# An antibody Fv against an ArsR family regulator

The binder covers a patch of an ArsR family transcriptional regulator from Haloprofundus where charged helical surfaces, a largely nonpolar loop and a pair of strands come together.

Target sequence: MNGPTATNSPEATELDADEWNELFDALAVDRRRTVLLELVERGAPLSVDALAEAVFERHGPGADAPHAESTAGIECLRIELYHVDLPKLAAADLVAFDEETQRASATERTAASAELLDGLR

Starting Fv: VH: EVQLVESGGVVVQPGGSLRLSCAASGFTFSSYLMSWVRQAPGKGLEWVSLISDTSSFIYYADSVKGRFTISRDNSKNSLYLQMSSLRAEDTALYYCASSKDSGVGGSGQYMDVWGKGTTVTVSS VL: DIQMTQSPSSLSASVGDRVTITCQASQVIRKMLNWYQQKPGKAPKLLIYDASKLHTGVPSRFSGSGSGTDFTFTISSLQPEDIATYYCQQGYVTPFTFGPGTKVDIK

Here is the predicted structure of the unmutated complex.
Amino acid sequence: MNGPTATNSPEATELDADEWNELFDALAVDRRRTVLLELVERGAPLSVDALAEAVFERHGPGADAPHAESTAGIECLRIELYHVDLPKLAAADLVAFDEETQRASATERTAASAELLDGLR
Amino acid sequence: EVQLVESGGVVVQPGGSLRLSCAASGFTFSSYLMSWVRQAPGKGLEWVSLISDTSSFIYYADSVKGRFTISRDNSKNSLYLQMSSLRAEDTALYYCASSKDSGVGGSGQYMDVWGKGTTVTVSS
Amino acid sequence: DIQMTQSPSSLSASVGDRVTITCQASQVIRKMLNWYQQKPGKAPKLLIYDASKLHTGVPSRFSGSGSGTDFTFTISSLQPEDIATYYCQQGYVTPFTFGPGTKVDIK
Repeated sequence: MNGPTATNSPEATELDADEWNELFDALAVDRRRTVLLELVERGAPLSVDALAEAVFERHGPGADAPHAESTAGIECLRIELYHVDLPKLAAADLVAFDEETQRASATERTAASAELLDGLR
Repeated sequence: EVQLVESGGVVVQPGGSLRLSCAASGFTFSSYLMSWVRQAPGKGLEWVSLISDTSSFIYYADSVKGRFTISRDNSKNSLYLQMSSLRAEDTALYYCASSKDSGVGGSGQYMDVWGKGTTVTVSS
Repeated sequence: DIQMTQSPSSLSASVGDRVTITCQASQVIRKMLNWYQQKPGKAPKLLIYDASKLHTGVPSRFSGSGSGTDFTFTISSLQPEDIATYYCQQGYVTPFTFGPGTKVDIK
């Protein structure tokens, strides 16, 4: 949708249909919501390793990780976070993701958004 | 051997500017987050700023935000702190430190390698 | 900002004594609490990270425990070279605040 906006505030933004679809896709998975909440709570750059540990503690080892100790389960989460989840959250402008250093932080838009934070709780 | 060496601390008047440098050796500088920590005479430690491995993430203590700029040049193994609008309360020994999150089992930030510090005195 | 407090502010003990220092955070920081030693005229040195993990090369007489808001640092048998000021520091959220320090002396 090409929504021209004649608003009183340049900070007031509306999401077009594509942006809403990206947001819904990004937040459809419990794992991605957990990652976002951790980044918002910590207010600091977190490694993929740290995020994988946070997900692991909340969701535990998946049934699809046979023979896995906690280390093996965390490695599977690390791979998924790096290749899928963080890119999806970044595409929705919910995180800034530095792929080279494998670190992420919540964006200022997300950290300041009370409506989004209420929806994640 | 692993070393961090700060330089550039001098006496400067209030409102002045100053750039601190930190030279790293003996480790892969580009793989570490870096911090500045300061200590006023006879006082405790105060974290000042952190910069990530490739400068993608930068953080400041509120007391210096807007006045200090952290930067790094990984090709020179060097960390910098550009200070402006200096105040008497900025008088301190400034340390650079390598910062690391703990990784497995924890993700807190800690500072494992420290320089010897360089003294900044803001005095009229 | 998370305020950190330490108790006691100073202490004197004999060689061989067990020394205990406490640190309290104003908010829950999980186990993301670090301990540093600063000897007079020297830079700080990391001893303990993540509440209880001993940093490489640190003697085993140093230990830490706790989680949440309440943390404890212990020297099991005080040695003359342990004269220093000890700082806790939370690594949970910026700014990564330090406690005010505990000065440890030998009687």

All structures and binding outcomes here are computational estimates, and none has been measured. HC and LC mark the binder's heavy and light chains, each numbered sequentially. Every variant is compared with the reference, the best design up to that point.

## Heavy-chain contacts with strand and helix

HC Asp53, in CDR-H2, rests against target Thr101 and forms a salt bridge with Arg103. What does HC D53E do?

Result: The variant ranks higher and becomes the reference. Glu53 keeps both contacts, while HC Thr54 no longer rests on target Thr101. The extra methylene may let the carboxylate meet the arginine at a better angle.

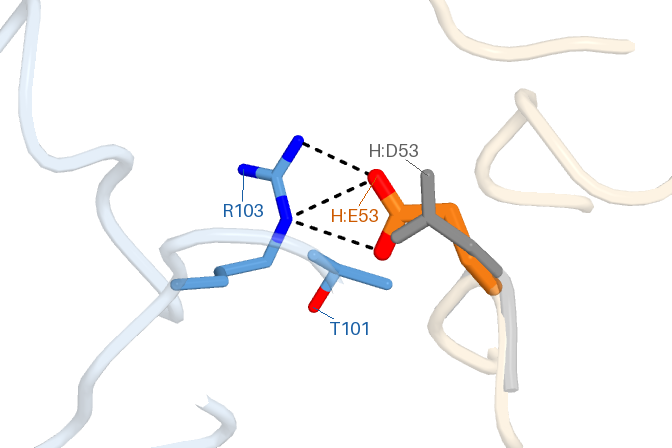
HC D53E beside target Thr101 and Arg103, with the old side chain gray, the new one orange and target residues blue. Throughout, dashed lines are the polar contacts of just the one model drawn; the description keeps to bonds found in a majority of the models.

HC Gly106, in CDR-H3, only grazes Ala50 and Glu53 on a target helix. How does HC G106R fare?

Result: Predicted affinity is about the same, and the reference stays. Arg106 lies along target Glu53, Ala54 and Glu57, with a backbone hydrogen bond to Glu53 and a salt bridge to Glu57. The cost of desolvating and ordering a long side chain may cancel these gains.

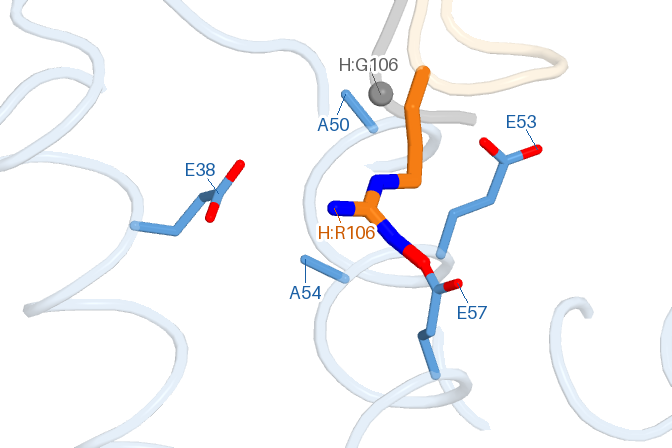
HC G106R with target Ala50, Glu53, Ala54 and Glu57.

What if the same lightly engaged glycine becomes hydrophobic, in HC G106I?

Result: The variant scores about level with the reference and is not kept. Ile106 sits against target Ala50 and Glu53. With neither arginine nor isoleucine making a difference, added contact here seems to be worth little.

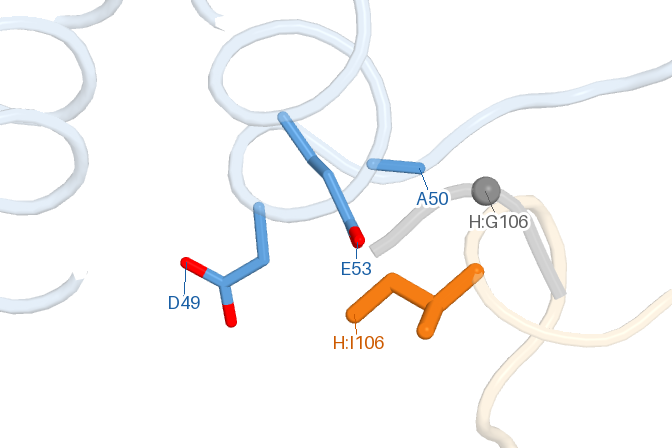
HC G106I with target Asp49, Ala50 and Glu53.

## Around target Arg42 and Glu53

LC Tyr92, in CDR-L3, lies against target Glu41 and Arg42, hydrogen bonding to the first and, through its backbone, to the second. What follows from LC Y92E?

Result: Predicted affinity falls, so tyrosine stays. Glu92 holds on to target Arg42 but loses Glu41, and new contacts from LC Arg30 and LC Thr94 do not compensate. Trading an aromatic ring for a negative charge beside a target glutamate is the likely problem.

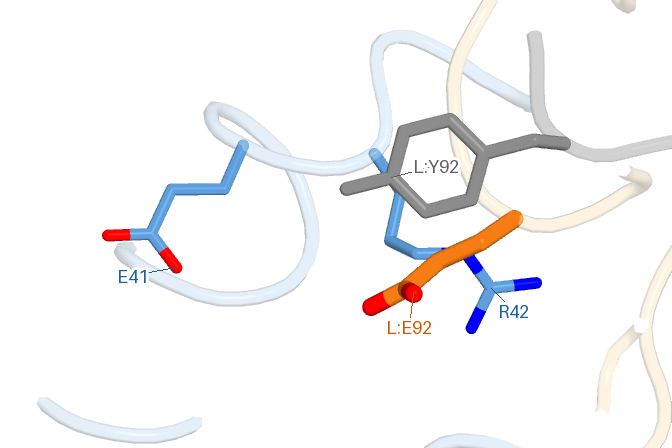
LC Y92E with target Glu41 and Arg42.

HC Gly105, in CDR-H3, makes only faint contact with target Glu53. Does HC G105R change the ranking?

Result: Not appreciably, and glycine is retained. Arg105 leans on target Glu53 and makes a backbone hydrogen bond to it, but no salt bridge forms. Nearby opposite charges do not necessarily pair.

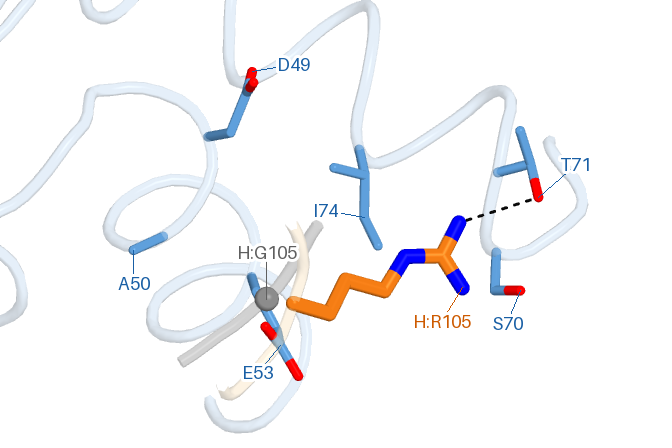
HC G105R with target Asp49, Ala50, Glu53, Ser70, Thr71 and Ile74.

HC Ser107, further along that loop, just brushes target Arg42. How does HC S107R compare?

Result: It is predicted to bind about equally well and is not carried forward. Arg107 gains a backbone hydrogen bond to target Arg42, contact with Ala50 and a salt bridge to Glu53. Competition from water may leave that ion pair with little net value.

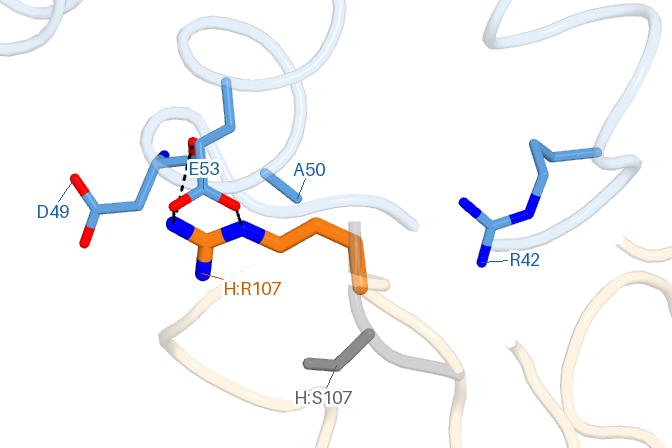
HC S107R with target Arg42, Ala50 and Glu53.

## Target Arg103 and the loop around Pro45

HC Leu33, in CDR-H1, presses against target Arg103. What is the effect of HC L33A?

Result: The variant ranks far lower, and leucine stays. Ala33 has no stable contact with the target, and HC Leu50 also loses touch with target Pro45. The bulk of Leu33 probably supports both the arginine and the neighboring packing.

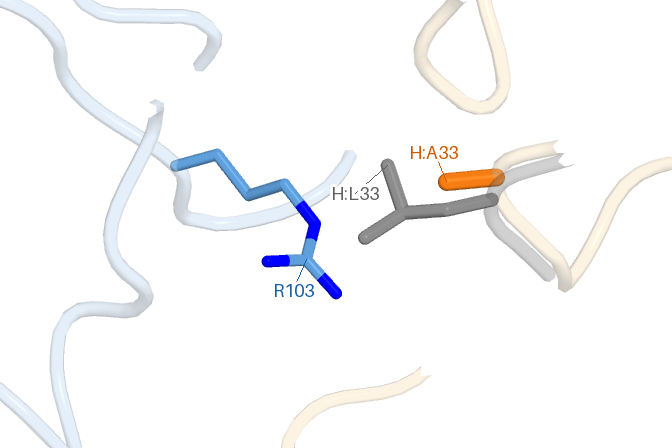
HC L33A with target Arg103.

HC Tyr59, in CDR-H2, covers target Ala44 and Pro45 and hydrogen bonds to Ser105. Where does HC Y59R rank?

Result: It scores below the reference and is dropped. Arg59 loses those contacts and only skims target Gly43. A flat ring likely suits this nonpolar stretch better than a flexible, charged chain.

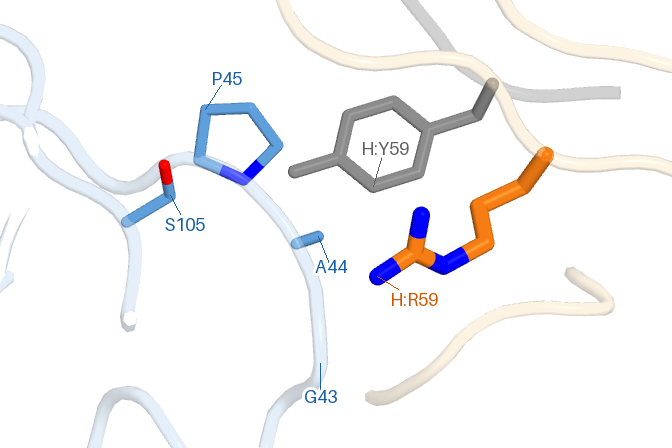
HC Y59R with target Gly43, Ala44, Pro45 and Ser105.

LC Val93, in CDR-L3, touches target Arg42. What happens with LC V93A?

Result: The calculation favors this mutation, which joins HC D53E in the reference. Ala93 still touches target Arg42, and neighboring LC Thr94 gains a backbone-to-backbone hydrogen bond with that residue. Removing valine's branches may let the two main chains settle closer together.

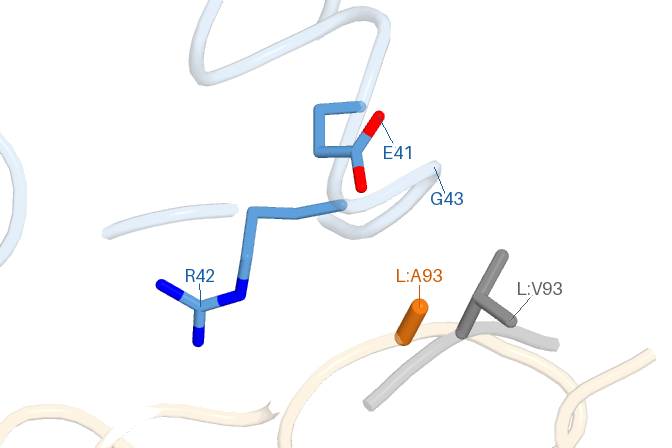
LC V93A with target Glu41, Arg42 and Gly43.

HC Leu50, in CDR-H2, sits against target Pro45. What does an aromatic ring do here, in HC L50F?

Result: The ranking hardly moves, so leucine remains. Phe50 meets the same proline, which suggests that either hydrophobic side chain can fill this role.

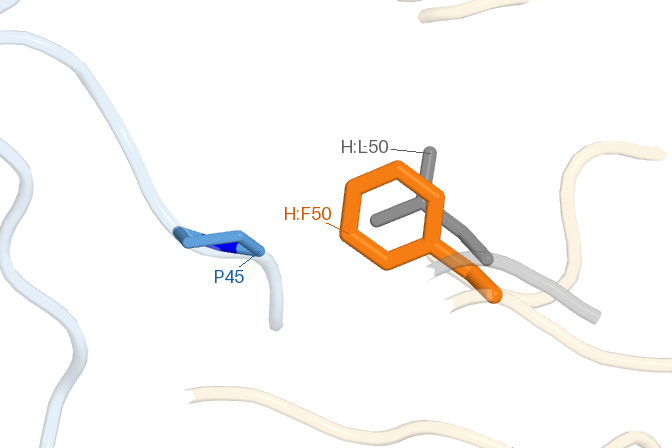
HC L50F with target Pro45.

## Polar contacts of CDR-H2 and CDR-H3

In the current reference, the backbone of HC Gly105 hydrogen bonds to target Glu53. How does HC G105D fare?

Result: Predicted affinity holds roughly steady, and the reference is unchanged. Asp105 loses the hydrogen bond and scarcely reaches target Glu53. Since either charge is tolerated, this position probably contributes little.

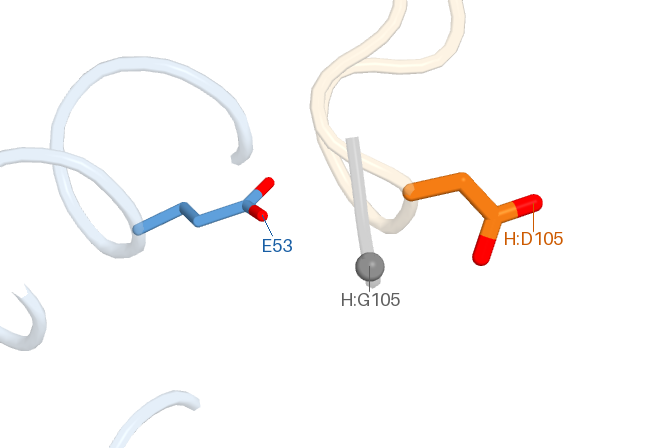
HC G105D with target Glu53.

HC Glu53 contacts target Thr101 and pairs its charge with Arg103. What does HC E53Y do?

Result: The variant is predicted to bind worse, so glutamate stays. Tyr53 touches and hydrogen bonds to target Arg103, but the salt bridge and the Thr101 contact are gone. The binder also shifts: HC Phe57 gains target Gly43 and Ala44, while HC Leu33, Leu50 and Thr54 lose their respective contacts with target Arg103, Pro45 and Asp98. An acidic side chain here seems to help hold the binder in place.

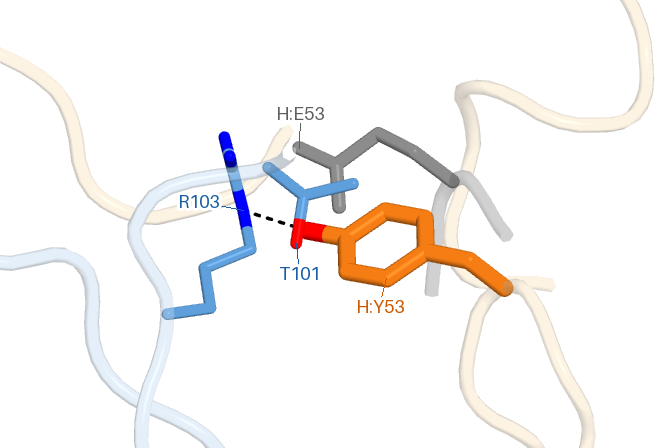
HC E53Y with target Thr101 and Arg103.

HC Ser107 now rests on target Ala50 and makes a backbone hydrogen bond to Arg42. What comes of HC S107F?

Result: It ranks about even with the reference and is set aside. Phe107 exchanges both contacts for one with target Glu53. Serine, arginine and phenylalanine all fare similarly, suggesting an adaptable part of the loop.

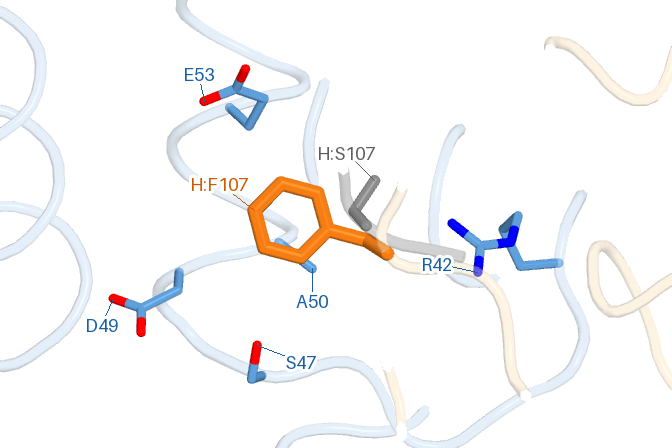
HC S107F with target Arg42, Ala50 and Glu53.

HC Thr54, in CDR-H2, hydrogen bonds to target Asp98. How does the calculation treat HC T54Q?

Result: It shows no clear preference, and threonine is kept. Gln54 gives up the bond and makes only glancing contact with target Asp98, Glu100 and Thr101. The loss may be cheap because HC Ser56 also bonds to Asp98.

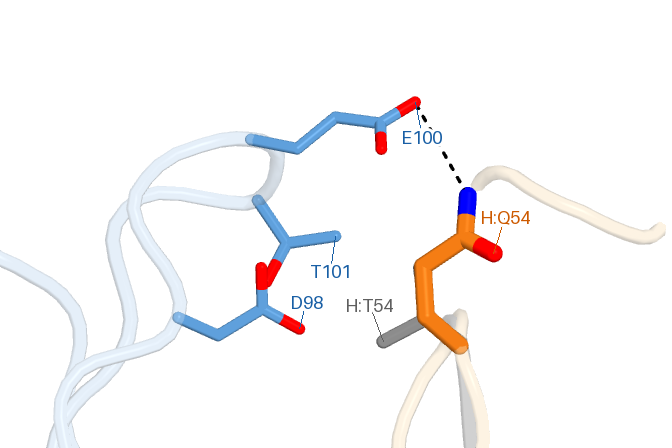
HC T54Q with target Asp98, Glu100 and Thr101.

## The surface between target Pro45 and the strands

HC Leu33 lies against target Arg103. What happens when its isomer takes over, in HC L33I?

Result: Predicted binding is essentially unchanged, and the reference keeps leucine. Ile33 preserves the contact with target Arg103. Set beside the alanine variant, this suggests that hydrophobic bulk matters more than where the side chain branches.

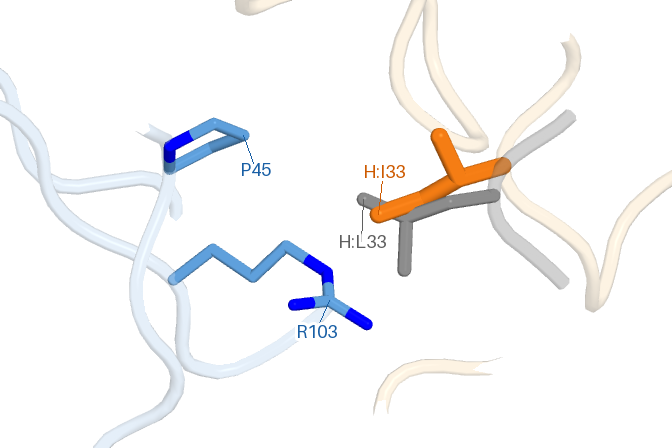
HC L33I with target Pro45 and Arg103.

HC Phe57, in CDR-H2, spreads across target Pro45, Ala96, Asp98, Arg103, Ala104 and Ser105. Where does HC F57S land?

Result: It scores about the same as the reference and is not adopted. Ser57 touches target Pro45 and hydrogen bonds to Ser105, while HC Tyr59 loses its own bond to that serine. The contacts do not explain why losing so much packing costs so little.

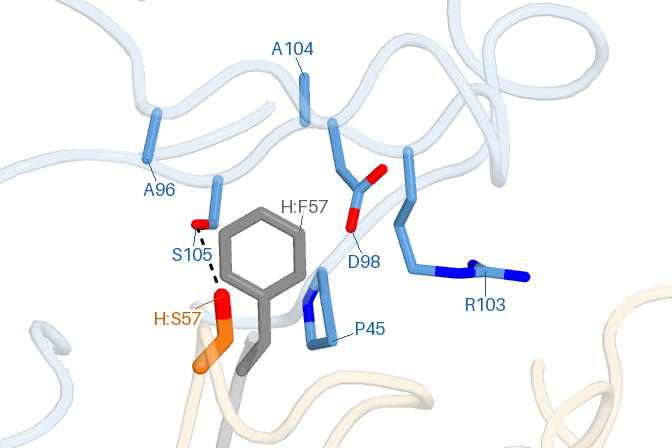
HC F57S with target Pro45, Ala96, Asp98, Arg103, Ala104 and Ser105.

HC Gln109, in CDR-H3, has only marginal contact with target Pro45 and Arg103. What is the effect of HC Q109F?

Result: Predicted affinity rises, and the variant becomes the reference. Phe109 settles against target Ala44, Pro45 and Leu46. The ring probably buries nonpolar loop surface that the polar glutamine leaves poorly covered.

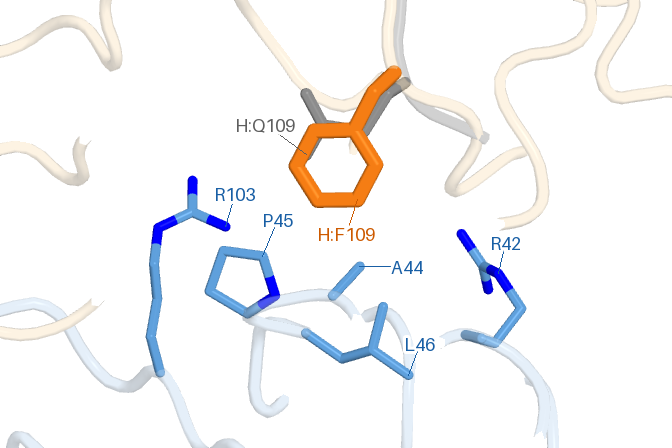
HC Q109F with target Ala44, Pro45, Leu46 and Arg103.

## The whole interface

The best design overall carries HC D53E, HC Q109F and LC V93A. It ranks far above the starting Fv, and its interface is predicted with confidence.

Final Fv: VH: EVQLVESGGVVVQPGGSLRLSCAASGFTFSSYLMSWVRQAPGKGLEWVSLISETSSFIYYADSVKGRFTISRDNSKNSLYLQMSSLRAEDTALYYCASSKDSGVGGSGFYMDVWGKGTTVTVSS VL: DIQMTQSPSSLSASVGDRVTITCQASQVIRKMLNWYQQKPGKAPKLLIYDASKLHTGVPSRFSGSGSGTDFTFTISSLQPEDIATYYCQQGYATPFTFGPGTKVDIK

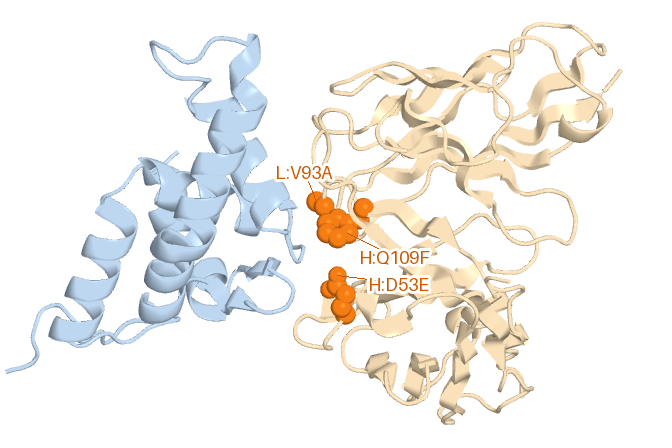
The final complex, with the target pale blue, the binder pale orange and the side chains changed by HC D53E, HC Q109F and LC V93A as orange spheres.

At target Arg103, the predictions favor a negative charge with hydrophobic support: an acid at HC position 53, preferably glutamate, and leucine or isoleucine at HC position 33. HC Asp101 also pairs with this arginine in the model, though no variant tests it.

Over the target loop from Ala44 to Leu46, they favor aromatic rings, namely HC Tyr59 and HC Phe109, with leucine or phenylalanine at HC position 50. Beside target Glu41 and Arg42, they favor LC Tyr92 followed by a small LC Ala93, with LC Thr94 bonding to the target backbone.

HC positions 105 to 107 accept very different side chains without predicted gain, even when new salt bridges form, and HC positions 54 and 57 each tolerate the replacement tried. The changes to avoid, according to the calculation, are shrinking HC Leu33 to alanine above all, exchanging the acid at HC position 53 for tyrosine, and putting arginine in place of HC Tyr59 or glutamate in place of LC Tyr92.